Q: What is the target, and where does the binder sit?

A: It is a GntR family transcriptional regulator from Peptoniphilus, possibly just one domain of it. A 79-residue minibinder lays its first and third helices across a site that mixes charged and apolar side chains. The structures and binding outcomes that follow are all computed, not measured.

Q: The target's sequence is: MITLAENLYLDLRKRVVAGEWDVGQRINEKELAESLHVSRTPLRKALQEICKEGLLDYTKNFGYHIKLISIDDVNEIYKIRTSLEKLAFKEASKNLTKKSIDDINKILEYSEFAASKKDSESLIKYSNEYNEEIYKLAKMPRLRIIQTGLQNYLSRFRQISFSGDEGDRSRLAVEEHRLILEAMIGKDEAKLNAIIEQHLNRSYEYIVEIVNYENNKAKEMEIEDN

The starting binder is: QDIQSLFNRAKRLFFRLRRLRRRGLGPDDPEYREVRRELKEIIRKLRRAIAESDDPADLFSKRRGRRYAKHWQKYLDKV

Structure prediction before any mutation:
Amino acid sequence: MITLAENLYLDLRKRVVAGEWDVGQRINEKELAESLHVSRTPLRKALQEICKEGLLDYTKNFGYHIKLISIDDVNEIYKIRTSLEKLAFKEASKNLTKKSIDDINKILEYSEFAASKKDSESLIKYSNEYNEEIYKLAKMPRLRIIQTGLQNYLSRFRQISFSGDEGDRSRLAVEEHRLILEAMIGKDEAKLNAIIEQHLNRSYEYIVEIVNYENNKAKEMEIEDN
Amino acid sequence: QDIQSLFNRAKRLFFRLRRLRRRGLGPDDPEYREVRRELKEIIRKLRRAIAESDDPADLFSKRRGRRYAKHWQKYLDKV
Repeated sequence: MITLAENLYLDLRKRVVAGEWDVGQRINEKELAESLHVSRTPLRKALQEICKEGLLDYTKNFGYHIKLISIDDVNEIYKIRTSLEKLAFKEASKNLTKKSIDDINKILEYSEFAASKKDSESLIKYSNEYNEEIYKLAKMPRLRIIQTGLQNYLSRFRQISFSGDEGDRSRLAVEEHRLILEAMIGKDEAKLNAIIEQHLNRSYEYIVEIVNYENNKAKEMEIEDN
Repeated sequence: QDIQSLFNRAKRLFFRLRRLRRRGLGPDDPEYREVRRELKEIIRKLRRAIAESDDPADLFSKRRGRRYAKHWQKYLDKV
């Protein structure tokens, strides 16, 4: 059974990840509690949990706010992600079975269909399912925990960077997932690593663009002041 | 379609249009014209969704949506 506090947490986390507040924006707890018709106690508990995940910061006398992400943070995170993805896919490749290959192919078919329809929400869903199958096959639960934490840290920006609305880009991403599977089946570690690097570098470039925009928001919006 | 979904779609199109412009593409390019048109349409839908919403839980997405819709429209007027 999901409690009122758990439902509130899930809803607020979804809103934070969806970008309802800008980077660095303070969450007005009184206003939020009033708008959701909840007391401040369960609200603070939900915000505390989201803060523990690294999506929010708390500053004394300011309150909860959306965690700032620097370009240096993105650079470090993507270096770590790349190394861990190579390890995860290498280990998953060792544990491939006929059934797991069939399961991954099915996910890729759904991804291709979603890309053809420019369905961004389904593309994100199937990309997550693809990754979940890989982590399951890798049999490295501590690696999965670390990767999930890094992905949660960037989750707000991933929704903007990975988009079915940009048909060519979505199709390229799904094609890369297919090439990765082929390299896993063929046990070609060098090819697997190269495709992973290319895939993550493309993701990195889009995230950096978004983070740069958010970090320079006042400058980007200066036209409104005049 | 909800306010946050429309907002995110507009933001994605905004970044896509920026990337096309950085490649030197403009109104003569079919993709540029289509992305610009889609962004304009999504901004209109976003403004409508904001105006039609009476859900108190939408307070923050409405406030943010209005600010960004104004910004993105000014950008479209220049390009």

How do they meet?

A: The binder's first helix lies mainly against target Ile160, Ile210 and Tyr213, with acidic residues nearby. Its third helix crosses the target's Gly19 to Asp22 loop and reaches Glu31 and Ser35. Every swap is made in the binder, on the best design so far, which is called the template.

Q: What happens with F60N and H71E?

A: Predicted affinity is much higher, and this becomes the template. Both swaps are in the third helix. Phe60 rests against target Glu20, Trp21, Glu31 and Leu32, whereas Asn60 hydrogen bonds to the Glu20 backbone and Gln25. Glu71 keeps histidine's hydrogen bond to target Tyr213 and adds a salt bridge to Lys217. Both plausibly suit their polar neighbours better, though their shares cannot be separated.

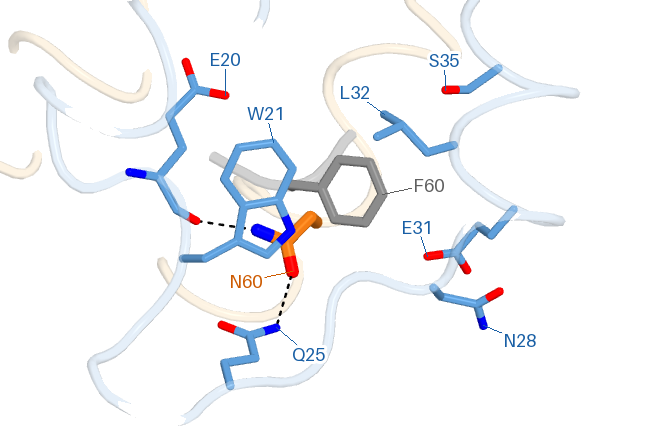
F60N near target Glu20, Trp21 and Gln25, with the old side chain gray, the new one orange and target residues blue. Only one of the repeated predictions is pictured each time, with dashes for its possible hydrogen bonds; a bond that most other predictions lack is treated as absent in the text.

Q: How about F14A and R22N in the first helix?

A: The calculation disfavors them. Alanine hardly reaches target Tyr213, which Phe14 leans on, and neutral Asn22 gives up arginine's salt bridge to target Glu209. Either loss could matter.

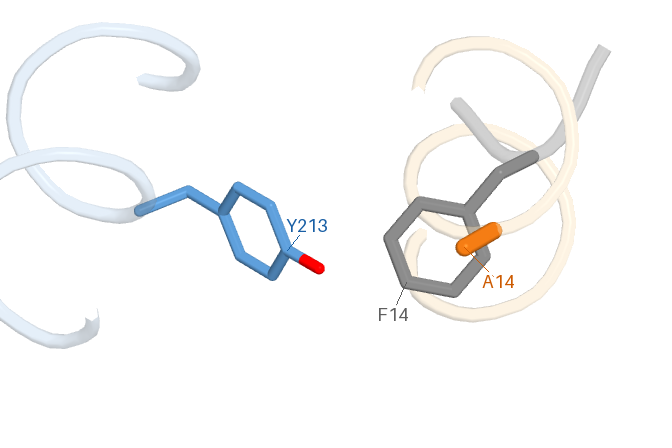
F14A beside target Tyr213.

Q: And A57L with R64K?

A: Predicted affinity is lower. Leu57 touches target Ser35 and Leu36 but loses alanine's backbone hydrogen bond to target Arg15. Lys64 still bonds to the backbone of target Gly19 and Glu20, yet lacks arginine's salt bridge to Asp22 and its packing against Glu20 and Trp21. A positive charge alone may not replace arginine's broad, flat tip.

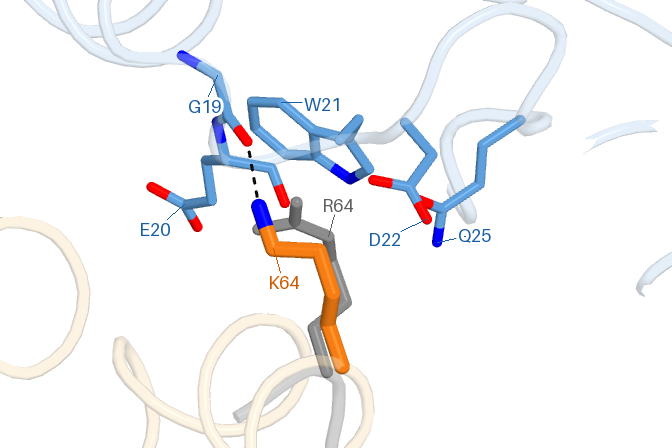
R64K at the target loop from Gly19 to Asp22.

Q: What do R12V and P56S do?

A: This design is disfavored. Val12 keeps arginine's contact with target Ile160 and adds Ser163, but binder Asn8 slips off Ile160. In the third helix, Ser56 only grazes target Ser35, where proline sits snugly. Those small packing losses may be responsible.

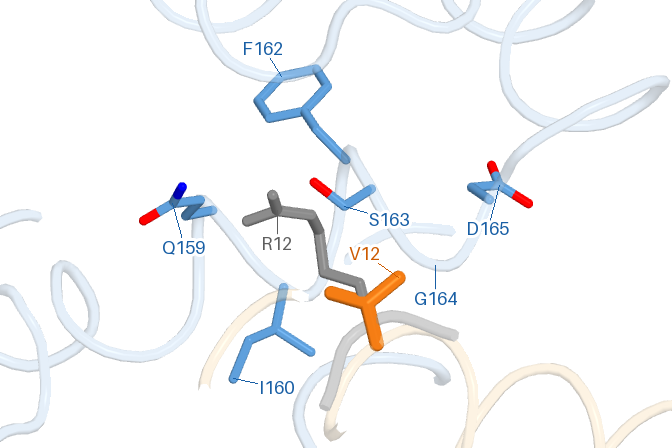
R12V near target Ile160 and Ser163.

Q: What about R18V and E71G?

A: Predicted affinity is far lower. Binder Arg18 makes only glancing contact and valine makes no steady one, so the visible loss is at position 71. Glycine drops both the hydrogen bond to target Tyr213 and the salt bridge to Lys217, and it may also loosen the helix.

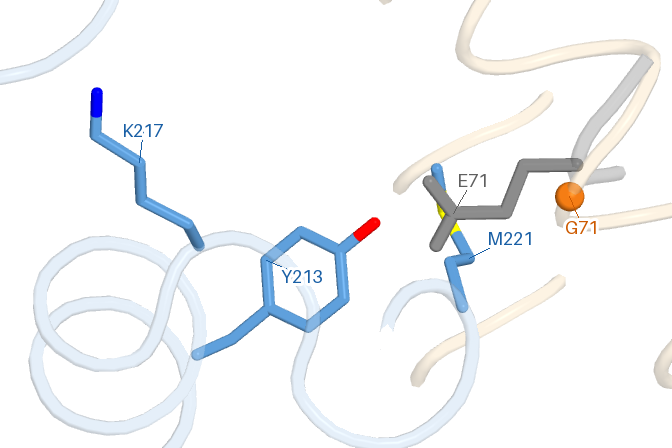
E71G near target Tyr213, Lys217 and Met221.

Q: How does a design with F14Y, N60D, S61E and E71R fare?

A: It is strongly disfavored, and the prediction finds no reliable placement, so its contacts are unknown. Chemistry suggests repulsion: Asp60 and Glu61 would bring acids near target Glu20, and Arg71 would face Lys217. The effect of Tyr14 by target Tyr213 cannot be told apart.

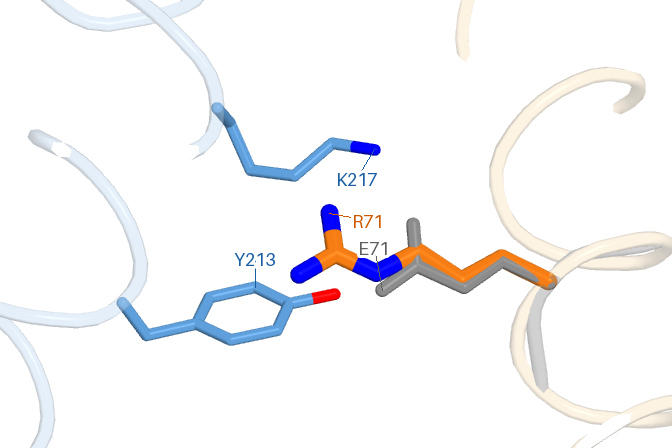
E71R laid onto the template's pose, near target Tyr213 and Lys217.

Q: What comes of R18P and R64H?

A: The calculation weighs heavily against them. His64 hydrogen bonds to target Asp22 but loses arginine's salt bridge and both bonds to the loop backbone. Binder Asn60 also lets go of target Gln25. Pro18 changes little at the interface, though proline may distort the first helix.

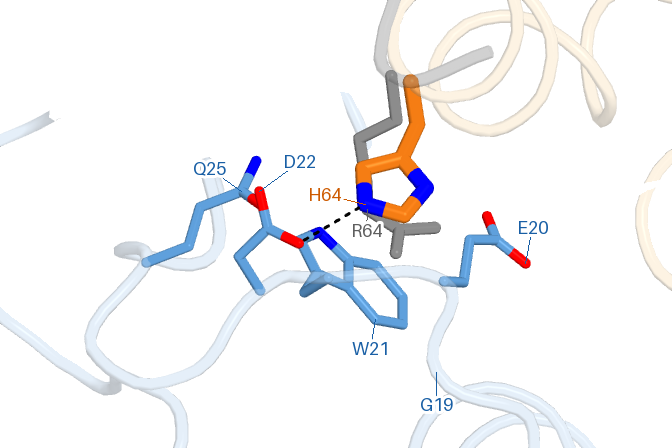
R64H beside target Gly19, Glu20 and Asp22.

Q: And A57S with S61A?

A: Predicted affinity is essentially unchanged, so the template stays. Ser57 keeps the bond to target Arg15, which comes from the binder's backbone and needs no particular side chain. Ser61 only brushes target Glu20, leaving alanine little to lose.

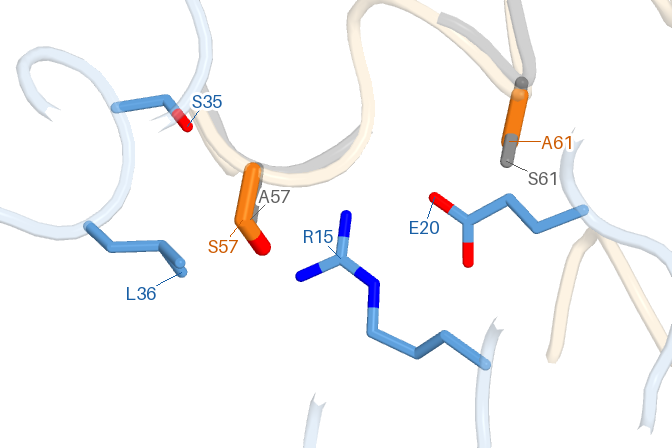
A57S and S61A near target Arg15 and Glu20.

Q: What happens with F15Y and R18H?

A: Predicted affinity is much lower. Binder Phe15 nestles among target Ile160, Glu209, Ile210 and Tyr213. Tyrosine keeps most of that and even hydrogen bonds to Glu214, while His18 loses only slight contacts. Elsewhere, binder Arg19 loses its salt bridge to target Glu166, and Asn8 and Arg64 lose some packing. A hydroxyl may fit this largely apolar patch poorly, but the contacts do not fully explain so large a drop.

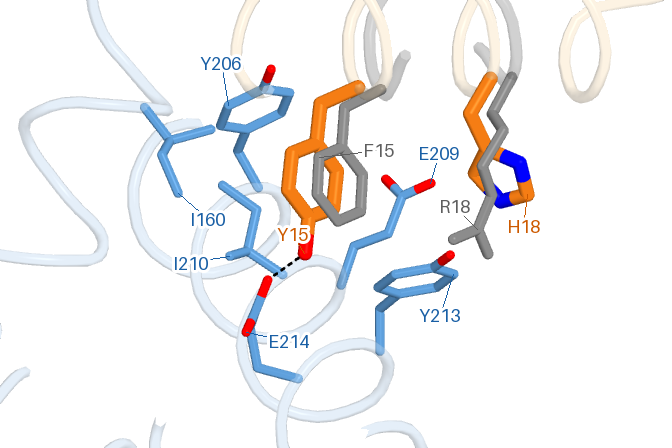
F15Y and R18H near target Ile160, Ile210, Tyr213 and Glu214.

Q: How about F15K, R16N and R64N?

A: They are strongly disfavored, with no dependable model of the complex. Lys15 would put a charge against the target's isoleucines, and Asn16 would shorten a side chain that touches target Glu166. Asn64 cannot form a salt bridge with target Asp22.

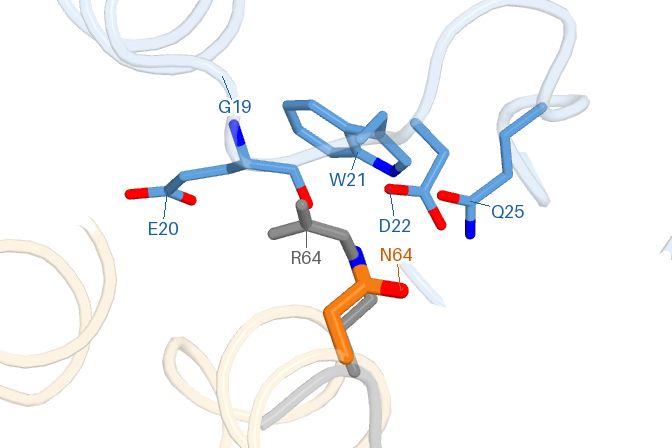
R64N laid onto the template's pose, near target Glu20 and Asp22.

Q: What do F14R, R22F and R64E do?

A: Predicted affinity is far lower, and the binder's position is uncertain. Glu64 would set a negative charge beside target Glu20 and Asp22, a likely source of repulsion. Arg14 also replaces the ring against target Tyr213, and Phe22 cannot pair with the charge of target Glu209.

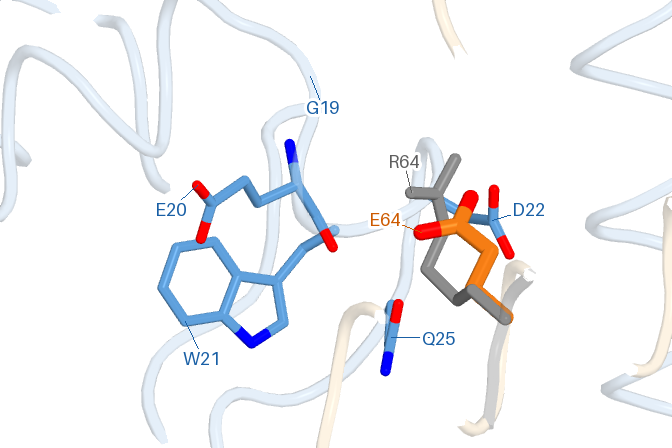
R64E laid onto the template's pose, near target Glu20 and Asp22.

Q: And F15N with R22Y?

A: This design is heavily disfavored, and no trustworthy arrangement emerges. Small, polar Asn15 would probably cover target Ile160 and Ile210 poorly, and Tyr22 forfeits the salt bridge to target Glu209.

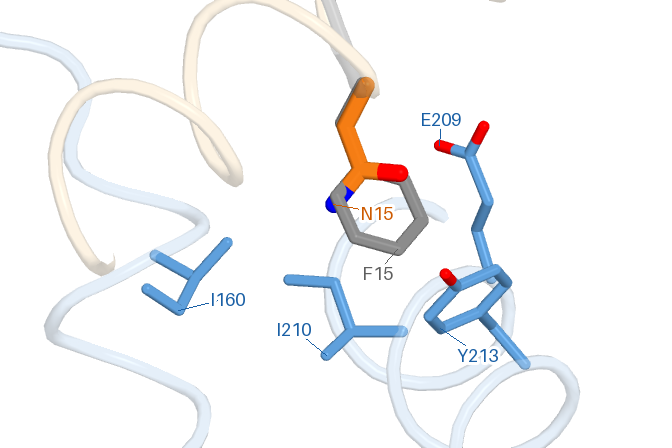
F15N laid onto the template's pose, near target Ile160, Ile210 and Tyr213.

Q: What about L59Y, R64H and Y68M?

A: Predicted affinity is lower. Tyr59 extends leucine's contact with target Glu31 to Leu32 and Ser35. His64 keeps the backbone bonds this time but again lacks the salt bridge to target Asp22, and Met68 gives up tyrosine's hydrogen bond to that same aspartate. The extra packing apparently does not make up for a weaker hold there.

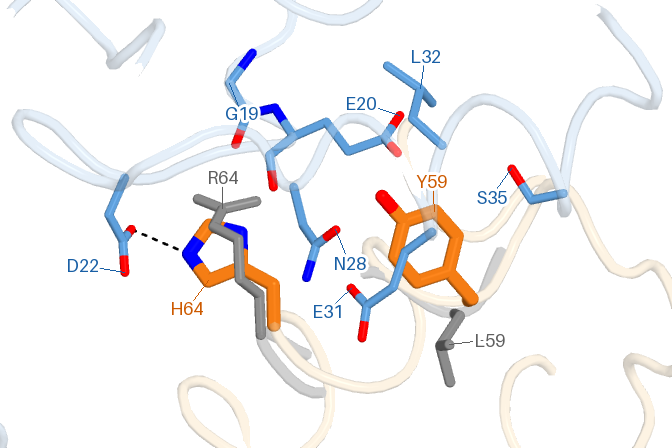
R64H and L59Y near target Asp22, Glu31, Leu32 and Ser35.

Q: What comes of Q4L and A57Q?

A: The calculation favors them, and the template takes both. Early in the first helix, Leu4 trades a hydrogen bond to the backbone of target Ala18 for packing against that residue, while still touching Glu20. Gln57 hydrogen bonds to target Arg15 and reaches Ser35 and Leu36, combining a polar link like alanine's with the reach of the earlier leucine. Either swap could supply the gain.

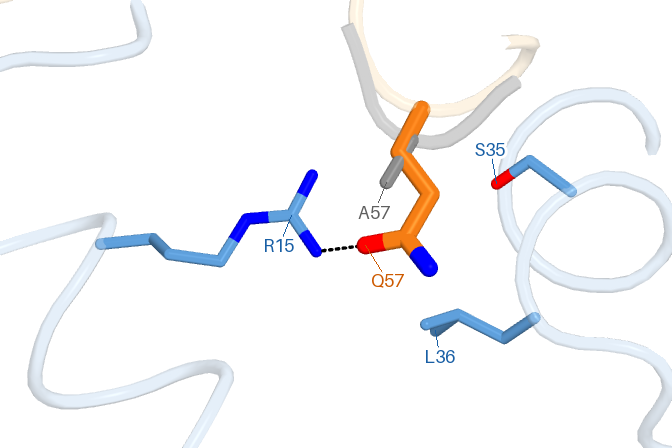
A57Q near target Arg15, Ser35 and Leu36.

Q: How does a design with Q1S, R16Q, Y68R and W72F fare?

A: Predicted affinity is higher, and all four carry forward. Where Tyr68 hydrogen bonds to target Asp22, Arg68 forms salt bridges to both Asp22 and Glu214, the likeliest benefit in this acidic spot, although it is not isolated. Position 16 shifts its contact from target Gly164 to Glu166. Neither Ser1 nor Phe72 touches the target steadily, and the residues they replace contribute little or no contact.

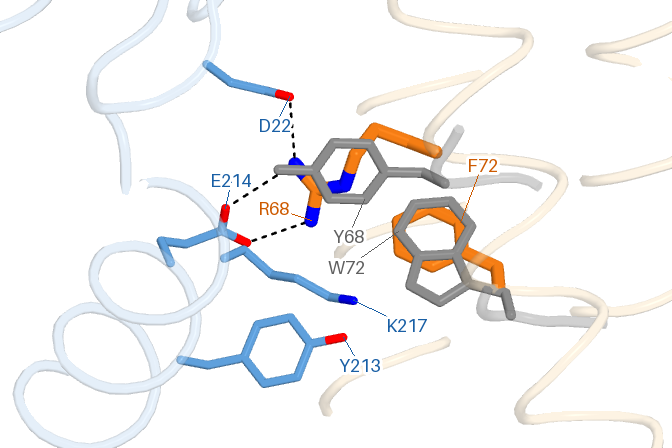
Y68R and W72F near target Asp22, Tyr213, Glu214 and Lys217.

Q: What happens with F7L, K11I and F15L?

A: This design is favored and becomes the template. Ile11 gives up lysine's salt bridge to target Glu214 but packs against Ile160 and Tyr213. Leu15 stays on target Ile210 and Tyr213, trading Ile160 and Glu214 for Glu209. Together they plausibly make a better apolar cover for this patch, and position 15 evidently need not be aromatic. Position 7 loses only a faint contact with target Asp22.

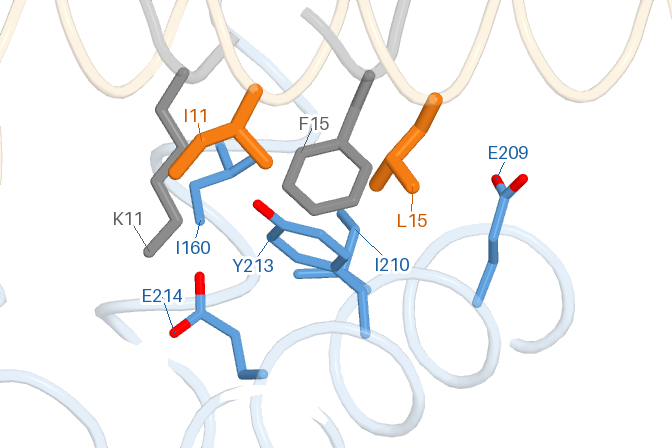
F15L and K11I near target Ile160, Ile210 and Tyr213.

Q: Which design is best overall?

A: That last one, with a confidently modelled interface and much higher predicted affinity than the start. It carries Q1S, Q4L, F7L, K11I, F15L, R16Q, A57Q, F60N, Y68R, H71E and W72F. Some contacts shift along the way: Asn60 now hydrogen bonds to target Trp21, while Gln57 and Arg22 no longer show steady contacts.

Its sequence is: SDILSLLNRAIRLFLQLRRLRRRGLGPDDPEYREVRRELKEIIRKLRRAIAESDDPQDLNSKRRGRRRAKEFQKYLDKV

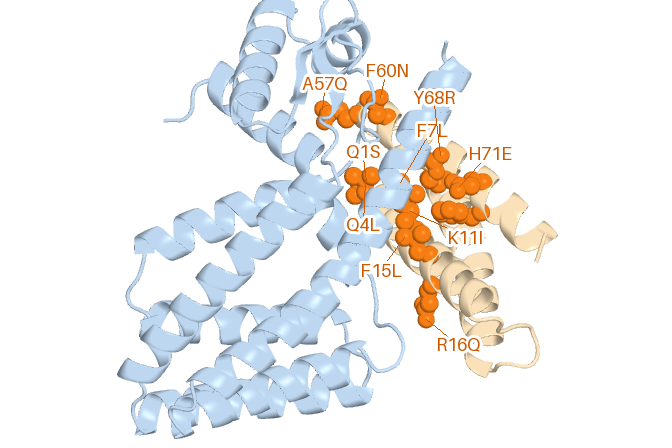
The final complex, with the target pale blue, the binder pale orange and side chains that differ from the start as orange spheres.

Q: So what does this target want from a binder?

A: The predictions favor apolar side chains at binder positions 11, 14 and 15, covering target Ile160, Ile210 and Tyr213, and leucine at 4 against target Ala18. Beside that patch, binder Arg12 and Arg19 pair with target Glu166, and Arg19 also with Glu209.

On the third helix, the favored pattern is polar: neutral asparagine at 60 by the target loop, arginines at 64 and 68 around target Asp22 and Glu214, and glutamate at 71 for target Lys217 and Tyr213. Binder Arg63 and Arg67 add salt bridges to target Glu31 and Asp22.

The calculation disfavors designs that put a polar or charged group at 15, place acids near target Glu20 and Asp22, remove the acid at 71, or introduce proline or glycine within the helices. Every design replacing Arg64, Phe14 or Arg22 is also disfavored. Because the swaps always come in groups, these preferences are inferences from the pattern, and real binding remains unknown.